# Shaping an antibody interface with a DUF4926 protein

The target is a bacterial DUF4926 domain-containing protein, and the sequence here may be just one domain of it. The binding site spans strands and neighboring loops, where acidic side chains mingle with aromatic and aliphatic ones.

Target sequence: MINQYDVVESLIDIPKENLYIGDKGTVVEDFDDNYCMVEFLQENSSIPKTVDPVPIMHKKNLKVVWKHNIKAIPK

Starting antibody Fv: VH: EVQLVESGGGLVQPGGSLRLSCAASGFTFGDHGMNWVRQAPGKGLEWVGQIRAPPLGSTTHYAESVKGRFTISRDDSKNSLYLQMNSLKTEDTAVYYCARISTNSKNKKGYWGQGTTVTVSS VL: DIVMTQTPLSLSVTPGQPASISCKSSQSLLVSDGHTFFNWVLQKPGQSPQRLIYEASKRASGVPDRFSGSGSGTDFTLKISRVEAEDVGVYYCMQLLRLITFGQGTKLEIK

Antibody residues carry H: for the heavy chain or L: for the light chain, while target residues have no prefix. Numbering runs sequentially along each chain. All structures and effects on binding are computed rather than measured, reflecting how a prediction model rates the interface.

## The first CDR loops and the Glu39 salt bridge

What happens with H:D31S and L:H35R, where H:Asp31 has a backbone hydrogen bond to Tyr5 and L:His35 hydrogen-bonds to Asp32?

The design ranks worse than the start, and its pose is too uncertain to read contacts from. Arginine might seem a natural partner for Asp32, but its effect cannot be separated from that of the serine.

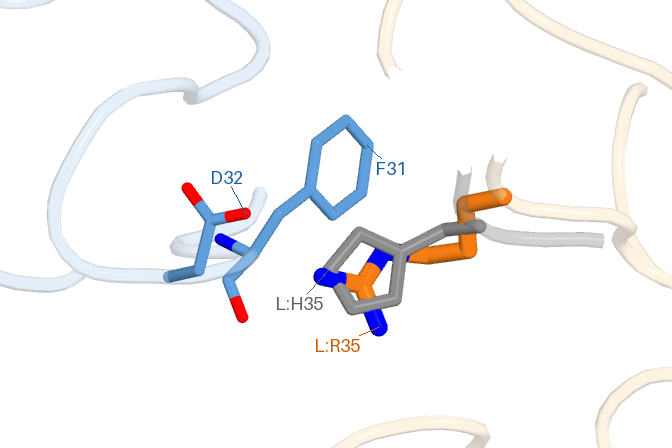
L:H35R is overlaid on the earlier pose near Phe31 and Asp32, with the old side chain gray, the new one orange and target residues blue. The close-ups each come from a single predicted structure, whose polar contacts are dashed; some don't hold up in repeat predictions, and the text doesn't count them.

H:Arg52 forms a salt bridge with Glu39, and L:Ser32 only grazes Tyr35. How do H:R52N and L:S32N fare?

Predicted affinity is far lower, and no reliable pose emerges. Asparagine is short and neutral, so losing the charge pair with Glu39 is a likely cause.

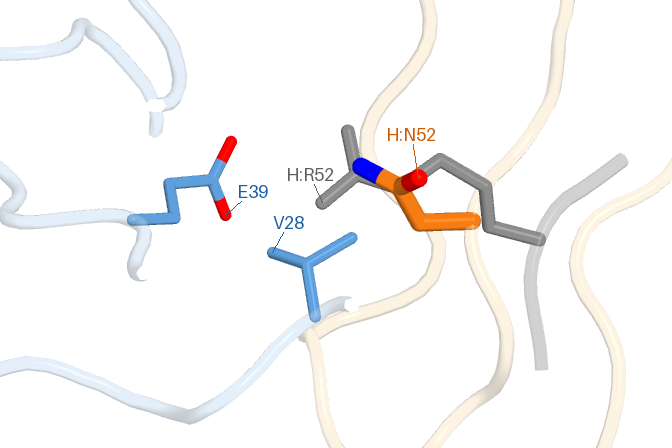
H:R52N is shown beside Val28 and Glu39.

What does L:G34R do at a glycine that makes no lasting contact with the target?

It is predicted to boost binding and is carried forward. L:Arg34 forms a salt bridge with Asp32 and lies against Tyr35, which L:Asp33 stops touching. A long, positive side chain probably suits this pairing of an acid and an aromatic ring.

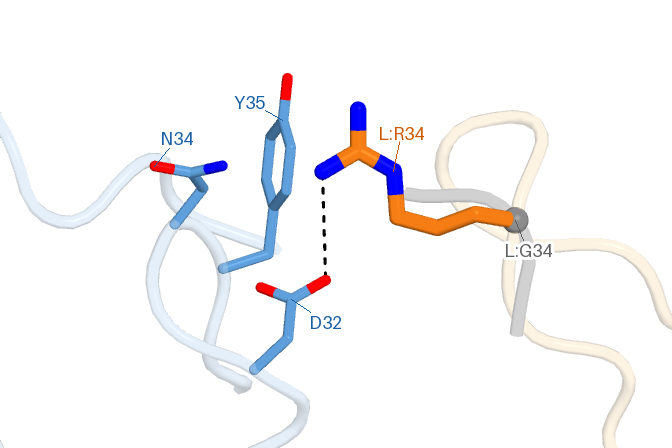
L:G34R is shown with Asp32, Asn34 and Tyr35.

## CDR-H3 and CDR-L1 around Phe31

H:Lys106 pairs with Asp30 and touches Phe31, though it sits near the like charge of Lys59. L:His35 touches Phe31 and hydrogen-bonds to Asp32. What follows from H:K106Q with L:H35T?

This design ranks far worse than the best design so far. Neither new residue keeps a steady hold on the target. Giving up two polar links to this acidic stretch probably outweighs any relief from repulsion by Lys59.

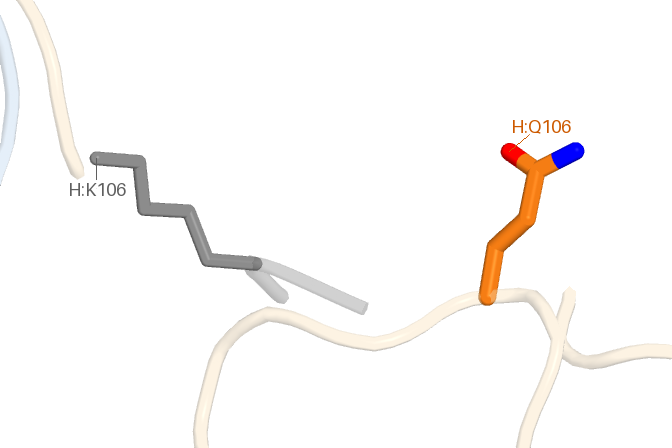
H:K106Q is shown with the old binder laid onto the new pose and no target residue near enough to draw.

What if L:H35F replaces that histidine, while H:N104S replaces an asparagine hydrogen-bonded to Glu29 and the Asp30 backbone?

Predicted affinity is about the same, and the pair is not adopted. H:Ser104 keeps bonds to both partners, and H:Ser102 gains one to Glu29. L:Phe35 gives up the Asp32 bond but rests against Phe31, Tyr35 and Ile56, so gains and losses may cancel.

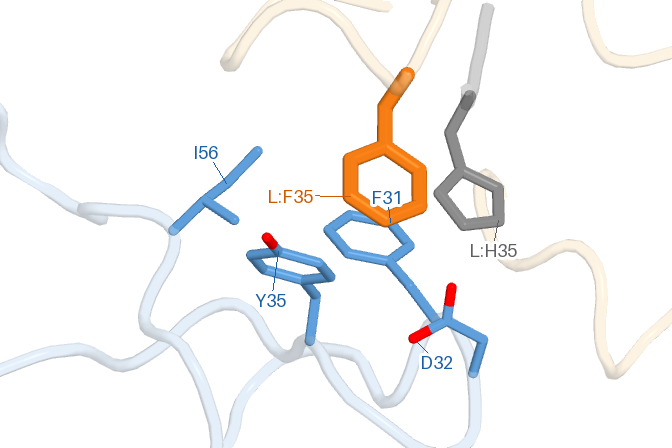
L:H35F is shown among Phe31, Asp32, Tyr35 and Ile56.

## CDR-H2 near Glu39 and Tyr5

How does H:R52S alone fare, replacing the arginine that pairs with Glu39?

It is predicted to diminish binding greatly, leaving the pose uncertain. This isolates the position and suggests that arginine's reach and charge matter, since both designs with a short, neutral replacement fall far behind.

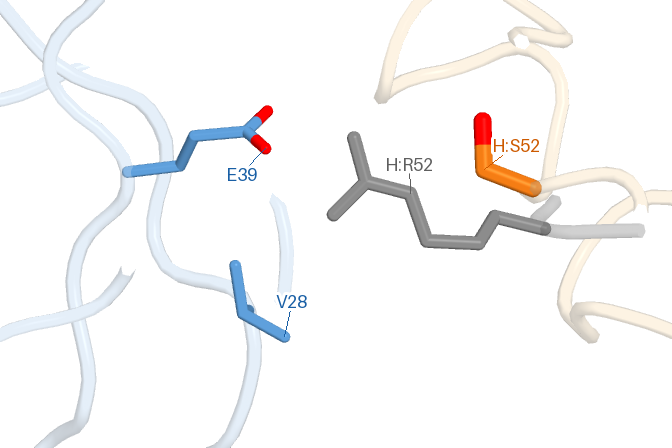
H:R52S is shown near Val28 and Glu39.

H:Pro55 rests against Tyr5 and His68, and L:Ser32 against Tyr35. What comes of H:P55V with L:S32F?

The combination ranks worse. H:Val55 keeps Tyr5 but loses His68, and L:Phe32 meets Ile56 instead of Tyr35. Proline's rigid ring may help shape its loop, although either change could be responsible.

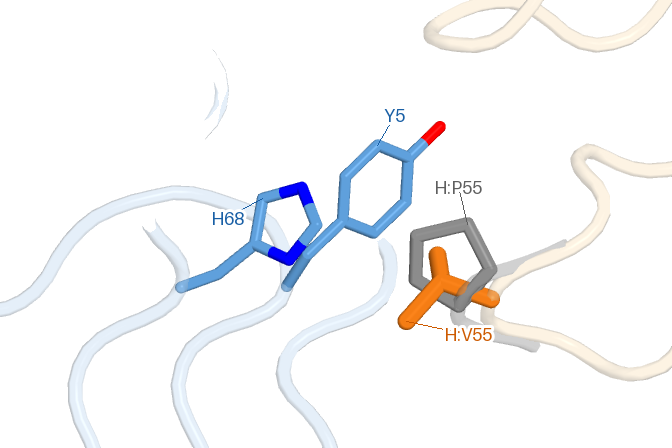
H:P55V is shown with Tyr5 and His68.

## The surface from Glu29 to Ile56

H:Thr103 hydrogen-bonds to Glu29, and L:Phe37 leans on Phe31. What is the effect of H:T103R with L:F37L?

Predicted affinity is higher, and both changes join the best design so far. H:Arg103 lies along Glu29 and Met37, while the smaller L:Leu37 still reaches Phe31. Arginine plausibly offers more contact surface and a positive charge near an acid, but neither change is tested alone.

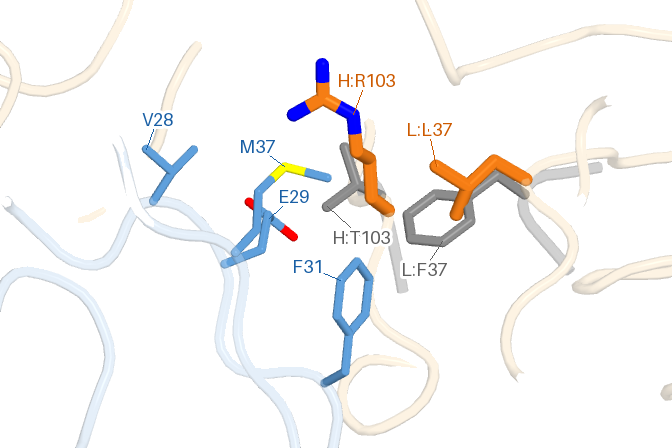
H:T103R and L:F37L are shown with Val28, Glu29, Phe31 and Met37.

L:Ser32 now touches Ile56, and L:His35 still meets Phe31 and bonds to Asp32. How does L:S32N with L:H35F compare?

It ranks worse. L:Asn32 hydrogen-bonds to the Ile56 backbone, L:Phe35 contacts Phe31, Tyr35 and Ile56, and both H:Ser105 and L:Glu55 reach Phe31. However, the histidine's bond to Asp32 is gone and H:Arg103 leaves Glu29, losses that the added contacts may not repay.

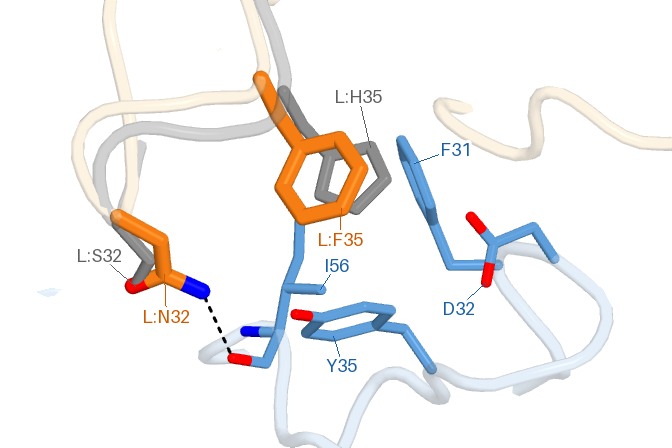
L:H35F and L:S32N are shown near Phe31, Asp32, Tyr35 and Ile56, with the old binder laid onto the new pose.

What about L:R34V with L:H35W, replacing the arginine on Tyr35 and the histidine on Phe31 and Asp32?

Together they are predicted to diminish binding. L:Val34 has no stable contact, while L:Trp35 touches Phe31, Asp32 and Ile56 without the hydrogen bond. A larger ring apparently does not make up for what is lost.

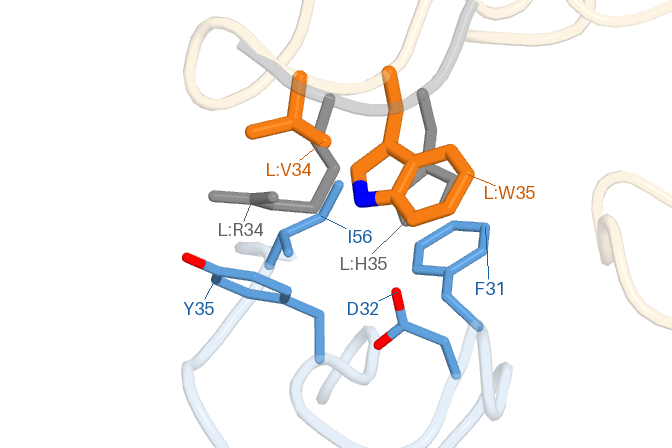
L:H35W and L:R34V are shown with Phe31, Asp32, Tyr35 and Ile56.

## The heavy chain against Tyr5

H:Gly33 brushes Tyr5, and H:Ala53 sits against it. What happens when H:G33Y and H:A53M enlarge both?

Predicted affinity is much lower. Both new side chains reach Val28, and H:Met53 keeps Tyr5, but the pose shifts. H:Arg103 leaves Glu29 to bond with Asp52 and the Val54 backbone, H:Asp31 loses its bond to Tyr5, and H:Pro55 loses His68. The extra bulk probably pushes the antibody out of its close fit.

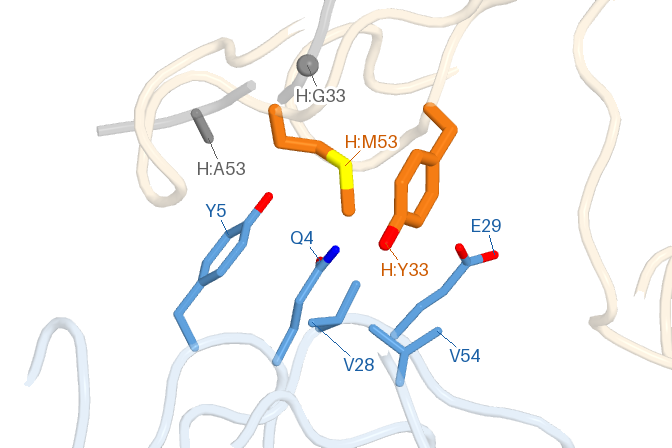
H:A53M and H:G33Y are shown with Gln4, Tyr5, Val28, Glu29 and Val54.

## CDR-L1 near Tyr35 and Ile56

H:Asn107 has no regular partner on the target, whereas L:Arg34 lies on Tyr35. What do H:N107Y and L:R34M do?

The ranking is essentially unchanged, and neither is kept. Neither new residue makes steady contact. L:Val31 gains Phe31, while H:Lys106 loses its Asp30 salt bridge and its contacts with Phe31 and Asp32. The contacts do not explain why the ranking holds.

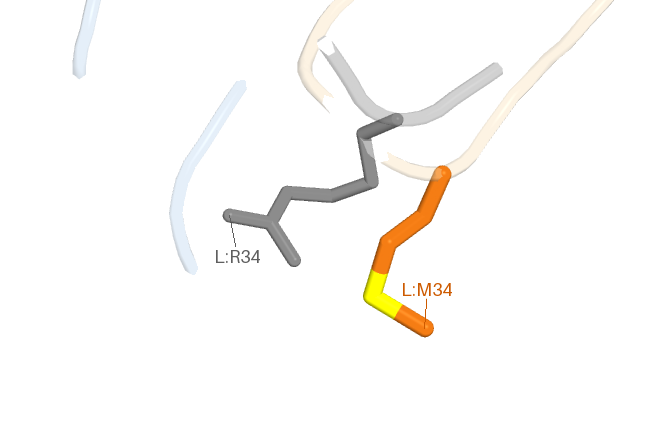
L:R34M is shown with the old binder laid onto the new pose and no target residue within drawing range.

How does L:V31N fare in place of a valine resting on Ile56?

It is predicted to diminish binding. Asparagine still touches Ile56, but the pose moves and H:Lys106 lets go of Asp30, Phe31 and Asp32. A polar amide is probably a poorer match than valine for the nonpolar isoleucine.

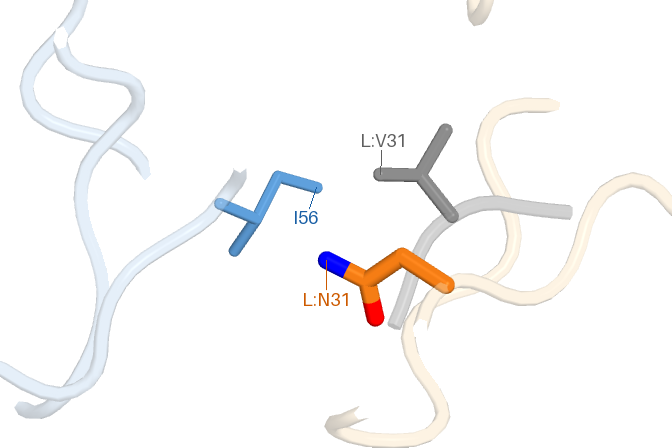
L:V31N is shown next to Ile56.

## The heavy-chain loops around His68, Glu29 and Tyr5

H:Asp31 has its backbone bond to Tyr5, while H:Asn104 now bonds to Glu29 and touches Phe31. What results from H:D31E with H:N104S?

This design ranks better and becomes the best design so far. H:Glu31 keeps the Tyr5 bond and also lies against His68 and hydrogen-bonds to it, probably thanks to its extra carbon. H:Ser104 retains a backbone bond to Glu29 and bonds to the Asp30 backbone. Either change may contribute.

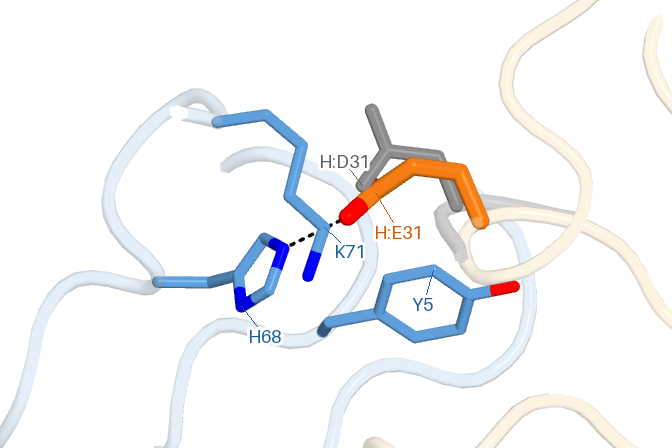
H:D31E is shown with Tyr5, His68 and Lys71.

H:Arg103 now forms a salt bridge with Glu29 and touches Met37, next to H:Ser104 on Glu29 and Asp30. What do H:R103K and H:S104T bring?

Predicted affinity stays roughly level, so arginine and serine remain. H:Lys103 touches Glu29 and Met37 without the salt bridge, and H:Thr104 trades hydrogen bonds for contact with Phe31. These positions seem to tolerate chemically similar side chains.

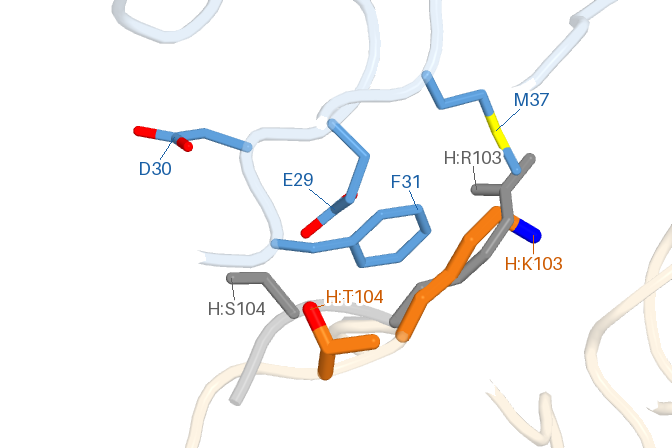
H:S104T and H:R103K are shown with Glu29, Asp30, Phe31 and Met37.

What if H:E31D and L:R34G restore two starting residues, replacing the glutamate on Tyr5 and His68 and the arginine on Tyr35?

Predicted affinity is lower. H:Asp31 keeps the Tyr5 bond but touches Ile70 instead of His68, and L:Gly34 has no lasting contact. This fits the idea that reach helps, without showing which position matters more.

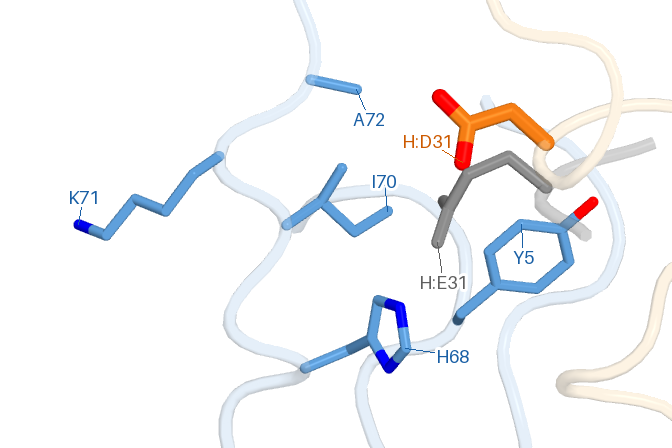
H:E31D is shown with Tyr5, His68, Ile70, Lys71 and Ala72.

H:Leu56 nestles against Tyr5, Thr26 and Val28, and L:Leu37 against Phe31. How do H:L56Y and L:L37V fare?

They rank far worse, with no dependable pose. Tyrosine may be too bulky for its spot, or valine too short to reach Phe31, but there are no reliable contacts to settle it.

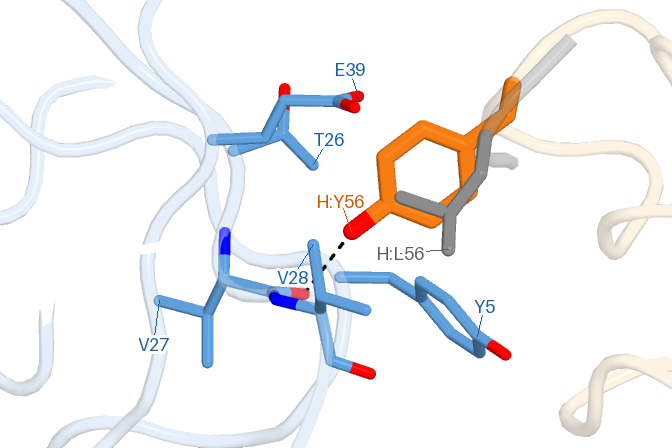
H:L56Y is shown with Tyr5, Thr26, Val27, Val28 and Glu39.

## The whole interface

The best design overall carries H:D31E, H:T103R, H:N104S, L:G34R and L:F37L. It ranks far better than the start, and its interface is predicted with confidence.

Final sequence: VH: EVQLVESGGGLVQPGGSLRLSCAASGFTFGEHGMNWVRQAPGKGLEWVGQIRAPPLGSTTHYAESVKGRFTISRDDSKNSLYLQMNSLKTEDTAVYYCARISRSSKNKKGYWGQGTTVTVSS VL: DIVMTQTPLSLSVTPGQPASISCKSSQSLLVSDRHTLFNWVLQKPGQSPQRLIYEASKRASGVPDRFSGSGSGTDFTLKISRVEAEDVGVYYCMQLLRLITFGQGTKLEIK

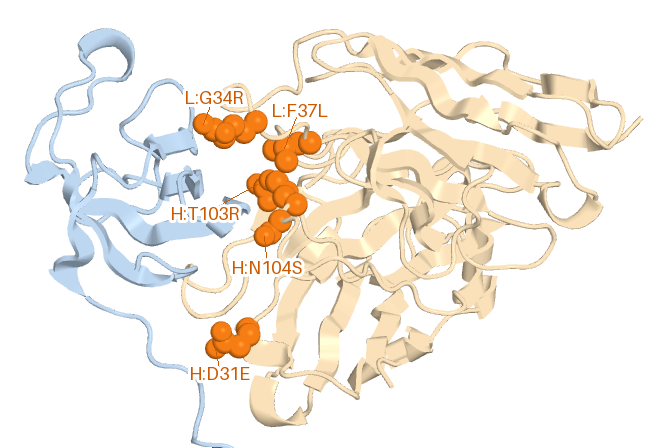
The final complex is shown with the target pale blue, the antibody pale orange and the side chains that differ from the start as orange spheres.

What does this target want from a binder?

The predictions favor long, positive side chains facing its acids. The clearest case is H:Arg52 at Glu39, joined by arginine or lysine at H:103 near Glu29. H:Lys106 pairs with Asp30, although one design loses that link at no evident cost, and the L:Arg98 bridge to Asp52 is untested. Arginine at L:34 beats glycine and keeps its contact with Tyr35, though its Asp32 salt bridge does not persist and methionine is tolerated in one pairing.

Around these charges, the favored design makes hydrogen bonds from H:Glu31 to Tyr5 and His68, H:Ser104 to Glu29 and Asp30, and L:His35 to Asp32. Modest nonpolar side chains complete the fit: H:Ala53, H:Pro55 and H:Leu56 around Tyr5, L:Val31 on Ile56, and L:Leu37 on Phe31.

The predictions argue against a short, neutral residue at H:52, added bulk around Tyr5 and a polar amide at L:31. No design replacing L:His35 ranks better, though each also carries a second change.